The target is a DUF6455 domain-containing protein from Roseovarius.

Target sequence: MPDVTPLGHPRHHYWLVQGMARATGLDLPGAVREGRLGLHDWADIVHHCRSCAGAGWCDQWLAGDPHVTSPPRTCRNRAALAALKIEQELAKA

Starting minibinder: SEEDKEKLKKELKKIVYSAEEDPEKAKEELEKTVKKYPDLAGTGAVATAREFVENVLEEHKAAAAS

Backbone model:
């Protein structure tokens, strides 16, 4: 039987994605301005976050103002955010 | 060096995406890749990829031990 979980609120997940980026040292607005992240890719990241069942732990984790090198293993966007961080760090190198 | 940065970028991104399926293999590929670009081994990009792979390895290890 197919199960459908309702998507999370867009505004909430927009802020979760931005908080996750900050926690990992990723300048996500800068990636958009510099053209490293297109609008389609941005929309995909937010959409994936909205489908995540773990928004509650994400809220709690981000509330602690964490600082990590790479996204936590529980983030659904962890690979996409890590890829953007890699691009950012090589641009600085 | 710009050519090396572009090659490393592509290789690290591949490693990150492959780690979801096989993080132990991704760890091996990461170390091979870093040896190919010793001038860039100390960058935040390598640190990001290494921590990413270690996080996925830790997740798989915890799941297997349950």
């Amino acid at each position: 039987m197919p199960d459908v979980t309702p998507l999370g609120h867009p505004r909430h997940h927009y802020w979760l994605v931005q908080g996750m980026a900050r926690a990992t040292g990723l300048d996500l607005p800068g990636a958009v301005r510099e053209g490293r992240l297109g609008l389609h890719d941005w929309a995909d990241i937010v959409h994936h976050c909205r489908s995540c069942a773990g928004a509650g732990w994400c809220d709690q984790w981000l509330a602690g103002d964490p600082h990590v090198t790479s996204p936590p293993r529980t983030c659904r966007n962890r690979a996409a955010l890590a890829a953007l961080k890699i691009e950012q760090e090589l641009a600085k190198a | 060096s710009e050519e090396d940065k572009e090659k490393l970028k592509k290789e690290l991104k591949k490693i990150v995406y492959s780690a979801e399926e096989d993080p132990e293999k991704a760890k091996e590929e990461l170390e091979k890749t870093v040896k190919k670009y010793p001038d860039l081994a100390g960058t935040g990009a390598v640190a990001t990829a290494r921590e990413f792979v270690e996080n996925v390895l830790e997740e798989h290890k915890a799941a297997a031990a349950s």

Every structure and binding outcome here is a computed prediction, not a measurement.

Q: In the binder, A45 rests on target I86 and L90, and E51 hydrogen-bonds to the backbone of target T69 and S70. Is A45G+E51R predicted to bind more poorly than the starting design, our baseline?

A: No, it is predicted to bind about equally, and the baseline stays. G45 only grazes the target, and R51 keeps its packing without the hydrogen bonds. Binder T43 now meets target L90 and A93, which may compensate.

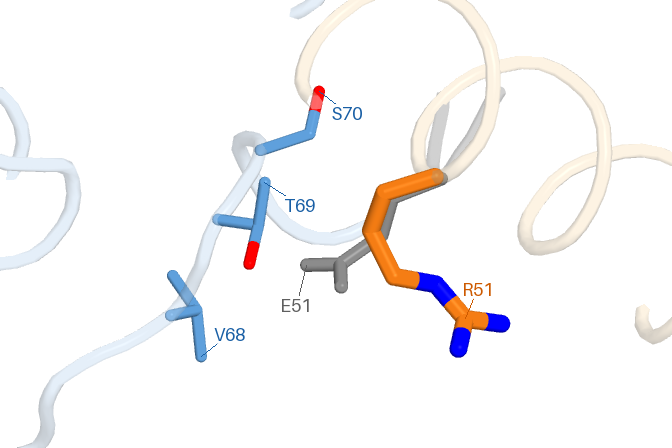
E51R beside target V68, T69 and S70, with the old side chain gray, the new one orange and target residues blue. Dashes in these pictures mark polar contacts in a single prediction; the text follows the consensus of the predictions, so the two can differ.

Q: Binder G44 grazes target E89, while F52 lies against target R78, A79 and A82. What does G44S+F52Y do to binding?

A: Predicted binding is essentially unaltered, so neither substitution is kept. S44 sits against E89, and Y52 keeps the same partners, suggesting room for an added hydroxyl.

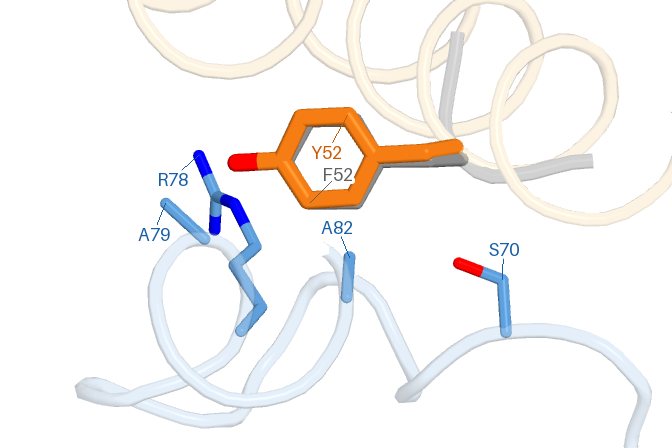
F52Y with target S70, R78, A79 and A82.

Q: Binder V16 and F52 share target A79 and A82, and A45 covers target I86 and L90. Is V16N+A45P+F52Y predicted to be the better binder?

A: No, it is predicted far worse, with no reliable bound arrangement to inspect. Since F52Y is tolerated alongside G44S, suspicion falls on proline disrupting helix 3 or polar asparagine entering a nonpolar patch.

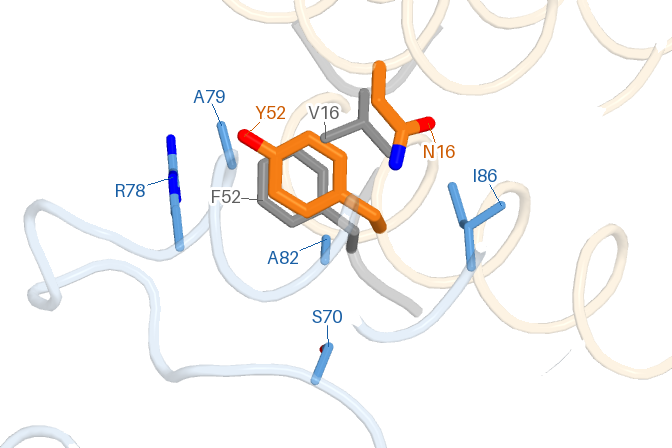
F52Y and V16N with target R78, A79, A82 and I86.

Q: Binder E20 and E59 form salt bridges with target R78, which binder F52 also touches. Is E20Y+F52L+E59M an improvement or a regression?

A: Neither; it is modelled on par and is not adopted. Y20 lies against target R78, L52 against R78 and A82, and M59 against R73. Nonpolar packing may offset the lost charge pairs.

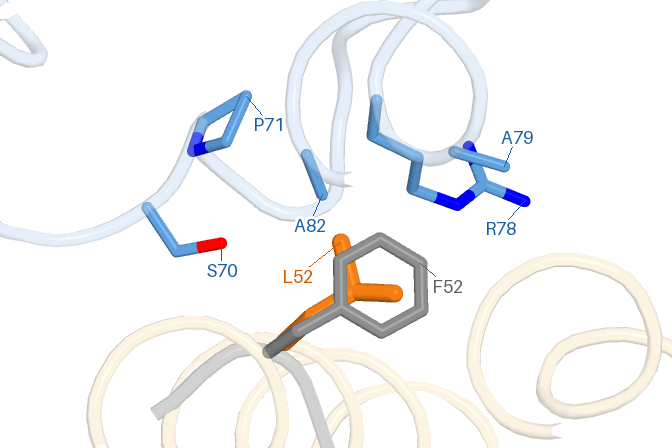
F52L with target R78, A79 and A82.

Q: Binder E51 hydrogen-bonds to the target loop at T69 and S70, and V56 just brushes target R78. Is E51Q+V56A a poorer binder than the baseline?

A: No, it is predicted to bind far better and becomes the baseline. Q51 keeps only its packing, and A56 grazes target R73. Binder E20 and E59 both gain salt bridges to R73, with E59 giving up R78, and binder N55 also meets R73. The smaller alanine may make room for that arginine, though neither substitution is tested alone.

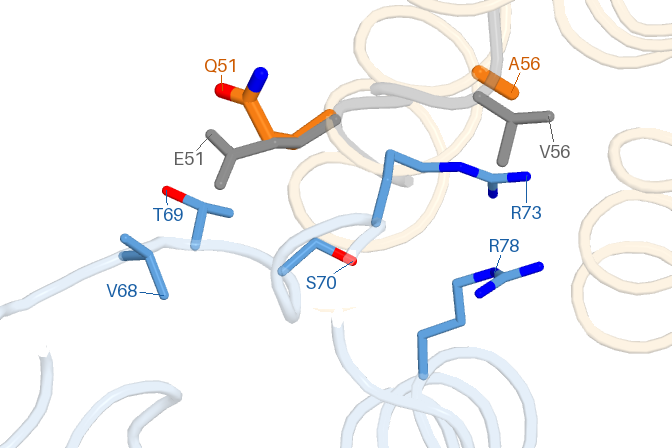
E51Q and V56A with target T69, S70, R73 and R78.

Q: Binder E20 now pairs with target R73 and R78, and F52 covers target R78, A79 and A82. What is the binding consequence of E20Y+F52V?

A: Predicted binding is reduced. Y20 touches both arginines but cannot balance their charge, and V52 hardly reaches target S70 and A82. Lost salt bridges and thinner packing probably both contribute.

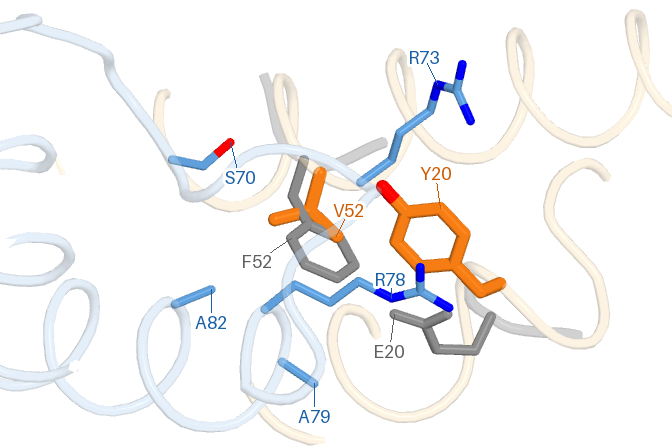
F52V and E20Y with target S70, R73, R78 and A82.

Q: Binder E20 bridges those two arginines, while A47 skims target T69. Is E20L+A47K predicted to be the better binder?

A: No, it is predicted worse. L20 rests on target A79 instead, binder N55 loses target R73, and K47 still only skims T69. Removing the acid is the likelier cause.

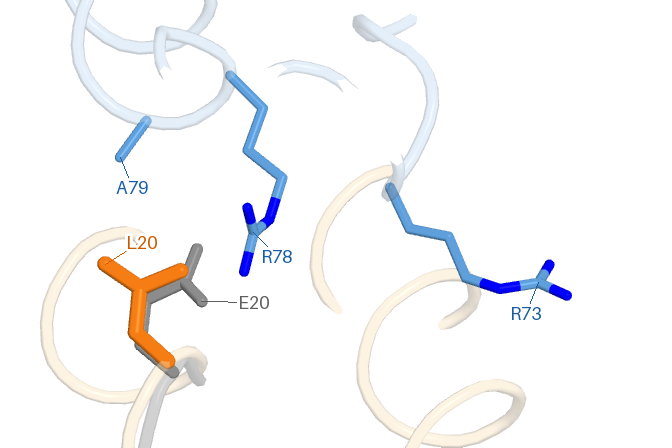
E20L with target R73, R78 and A79.

Q: Binder K9 leans on target E87 and L90, K14 has no lasting target contact, and Q51 lies along target T69 and S70. Is K9A+K14S+Q51N an improvement or a regression?

A: A predicted improvement, and all three substitutions join the baseline. A9 makes only faint contact and S14 nothing steady, but N51 hydrogen-bonds to both the backbone and side chain of target S70. Binder F52 also packs against S70 and replaces binder T48 in making a backbone hydrogen bond to it. The shorter amide plausibly fits this loop better, though its effect is not isolated.

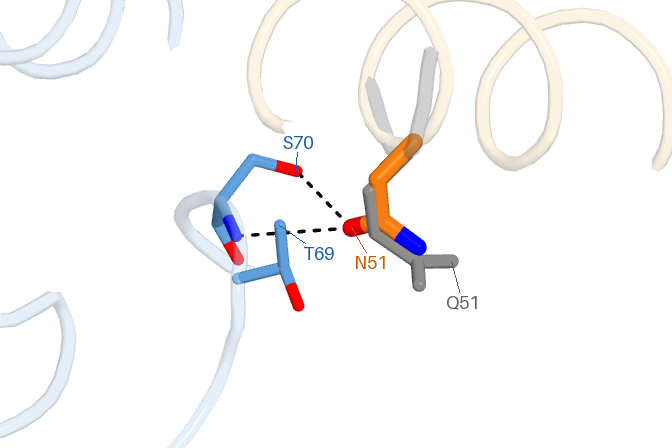
Q51N with target T69 and S70.

Q: Binder T48 sits among target A82, K85 and I86, and F52 spans target S70, R78, A79 and A82. Is T48I+F52M a poorer binder than the baseline?

A: Yes, it is predicted to be poorer. I48 keeps the same neighbours, but M52 loses A79 and the hydrogen bond to S70, and binder N51 loses its bond to the S70 backbone. Flexible methionine may support the loop less well than a ring.

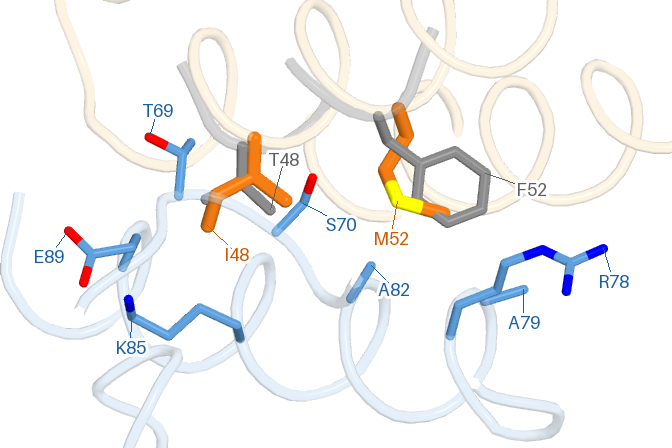
F52M and T48I with target S70, R78, A79, A82 and K85.

Q: Binder Y17 rests on target A79, the loop residue T43 brushes target L90 and A93, and A56 grazes target R73. How does Y17I+T43L+A56K affect binding?

A: Predicted binding is greatly reduced. L43 meets A93, but I17 has no steady partner, and K56 puts a positive charge near target R78. Binder E20 also loses its bridge to R73. Repulsion and lost packing are both plausible causes.

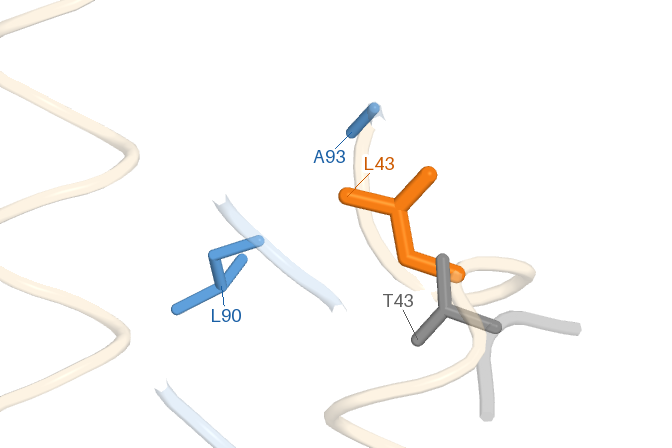
T43L with target L90 and A93.

Q: Binder L8 touches target L90, and binder N55 touches target R73. Is L8Y+N55Y predicted to be the better binder?

A: No, it is predicted far worse. Both tyrosines keep those partners, and Y55 adds target P71, so the contacts do not explain the drop.

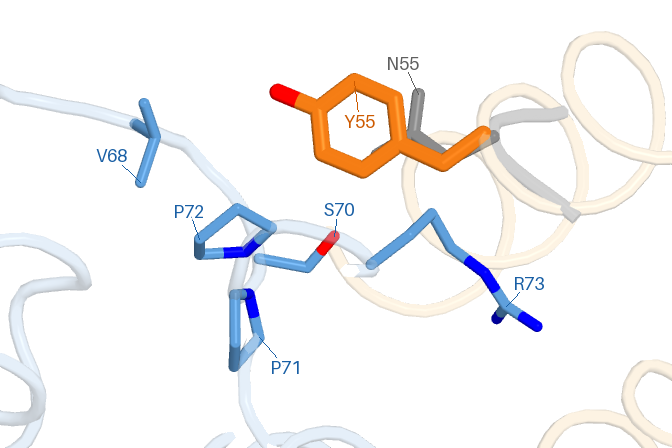
N55Y with target S70, P71, P72 and R73.

Q: Binder E2 has no lasting target contact, and A9 scarcely reaches target I86, E87 and L90. Is E2P+A9F an improvement or a regression?

A: A predicted improvement, and it becomes the baseline. P2 stays off the interface, while F9 settles against I86 and E87, although binder K13 loses its salt bridge to E87. The ring probably covers surface that alanine leaves open, but a contribution from proline cannot be excluded.

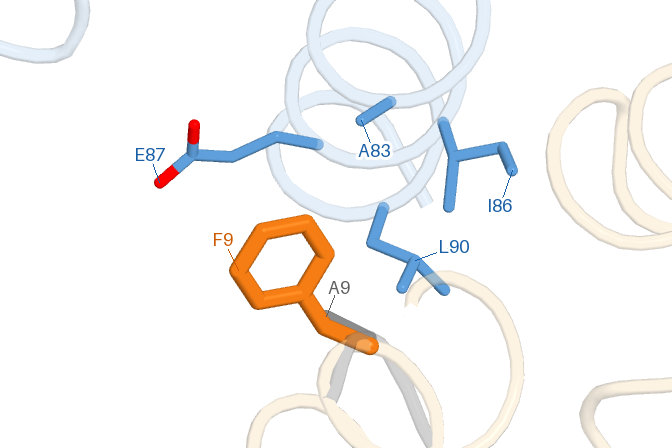
A9F with target A83, I86, E87 and L90.

Q: Binder A45 nestles against target I86 and L90, and N51 hydrogen-bonds to target S70. Is A45R+N51T a poorer binder than the baseline?

A: Yes, it is predicted to be far poorer. R45 retains only L90, and T51 touches the loop without hydrogen bonds. Binder F52 loses S70, and binder K5 loses its hydrogen bond to target A93. A long, charged residue likely suits this nonpolar patch badly, and the weakened loop contacts may add to the cost.

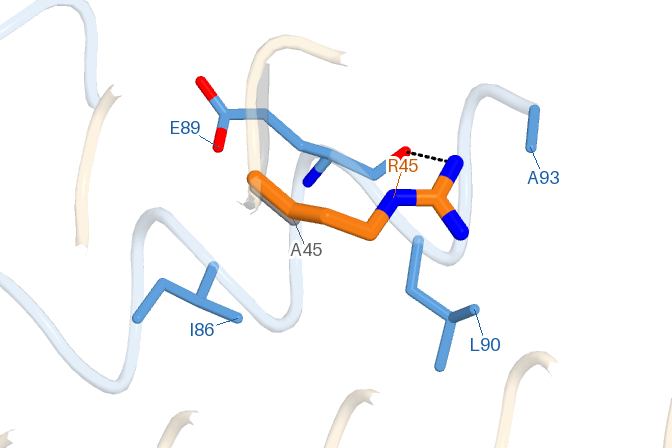
A45R with target I86, E89, L90 and A93.

Q: Binder K5 hydrogen-bonds to the backbone of target A93, T48 meets target A82, K85 and I86, and F52 spans target S70, R78, A79 and A82. What does K5R+T48I+F52D do to binding?

A: Predicted binding falls sharply. R5 keeps its contacts, I48 loses A82, and D52 retains only R78, now through a salt bridge. That charge pair apparently cannot replace the ring's broad packing, though T48I may share the blame.

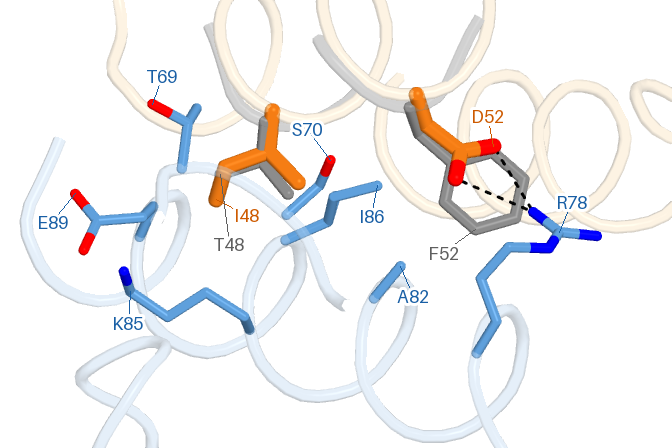
T48I and F52D with target S70, R78, A82, K85 and I86.

Q: Binder Y17 covers target A79, and A56 lies just within reach of target R73. Is Y17S+A56M predicted to be the better binder?

A: No, it is predicted far worse. S17 makes no steady contact. M56 presses against target R73 and R78, while binder E20 loses its bridge to R73 and binder N55 its packing there. Bulk at position 56 may crowd the arginine, on top of the loss of the ring at 17.

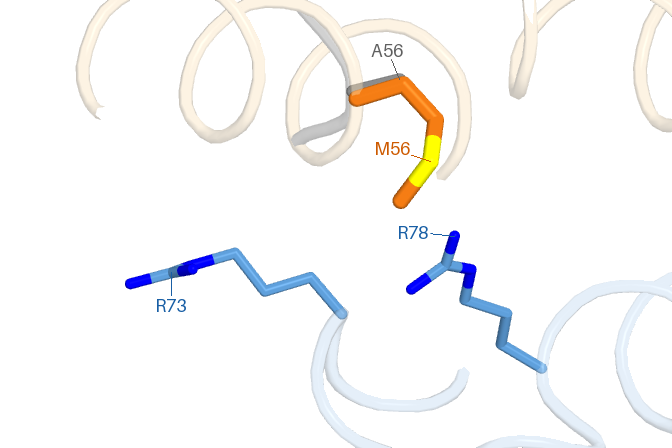
A56M with target R73 and R78.

Q: Binder E20 pairs with target R73 and R78, and binder E59 with R73. Is E20Q+E59L an improvement or a regression?

A: A large predicted regression. Q20 hydrogen-bonds to R78 and L59 leans on R73, but the salt bridges vanish. The starting design tolerates losing both acids in E20Y+F52L+E59M, so their value may depend on the replacements, or on both being engaged with R73.

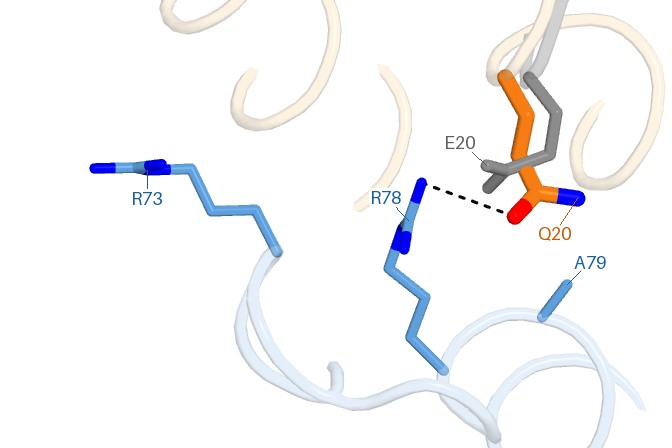
E20Q with target R73, R78 and A79.

Q: Binder Y17 touches target A79, F52 spans target S70, R78, A79 and A82, and A56 brushes target R73. Is Y17F+F52R+A56V a poorer binder than the baseline?

A: Yes, it is predicted to be far poorer. F17 keeps A79 and adds target A80, while V56 has no steady partner. R52 loses S70 and A82 and brings positive charge beside R78, and binder E20 loses its bridge to R73. Repulsion and poorer packing at 52 are likely contributors.

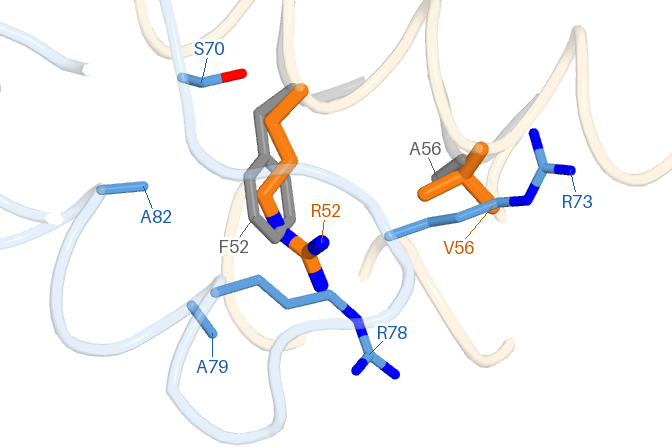
F52R and A56V with target S70, R73, R78, A79 and A82.

The best design overall carries E2P+K9F+K14S+E51N+V56A relative to the start and is predicted to bind far better, with a confidently modelled interface.

Final sequence: SPEDKEKLFKELKSIVYSAEEDPEKAKEELEKTVKKYPDLAGTGAVATARNFVENALEEHKAAAAS

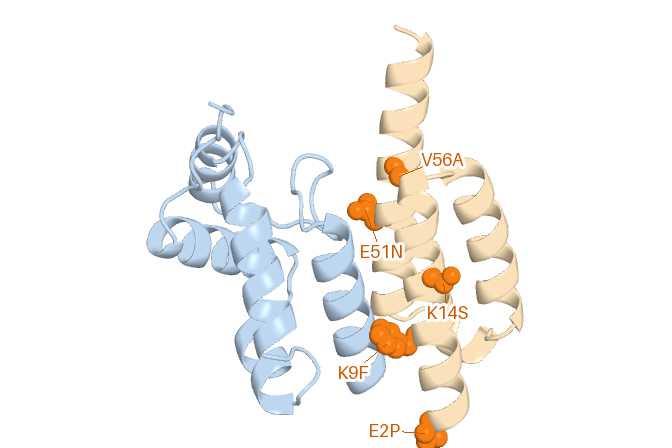
The final complex, with the target pale blue, the binder pale orange and side chains that differ from the start as orange spheres.

The predictions favor a binder that covers the target helix with mostly nonpolar side chains. Binder L8, F9, L12, T48 and a small A45 cover the patch around target I86 and L90, while binder V16 and Y17 cover target A79. Binder position 52 does best with a large hydrophobic residue: phenylalanine is retained, tyrosine and leucine are tolerated in the starting design, and variants with valine, methionine or a charge there fare worse.

At the edges, the predictions favor polar partners: binder N51 for target S70, binder K5 for the backbone of target A93, and the binder acids E20 and E59 for target R73, with E20 also reaching target R78 and a small alanine nearby at 56. They disfavor variants that add bulk or positive charge at 56, remove those acids once they engage R73, drop the ring at 17, put proline or arginine at 45, or place tyrosines at both 8 and 55. Because every variant combines substitutions, each preference for a single position remains an inference.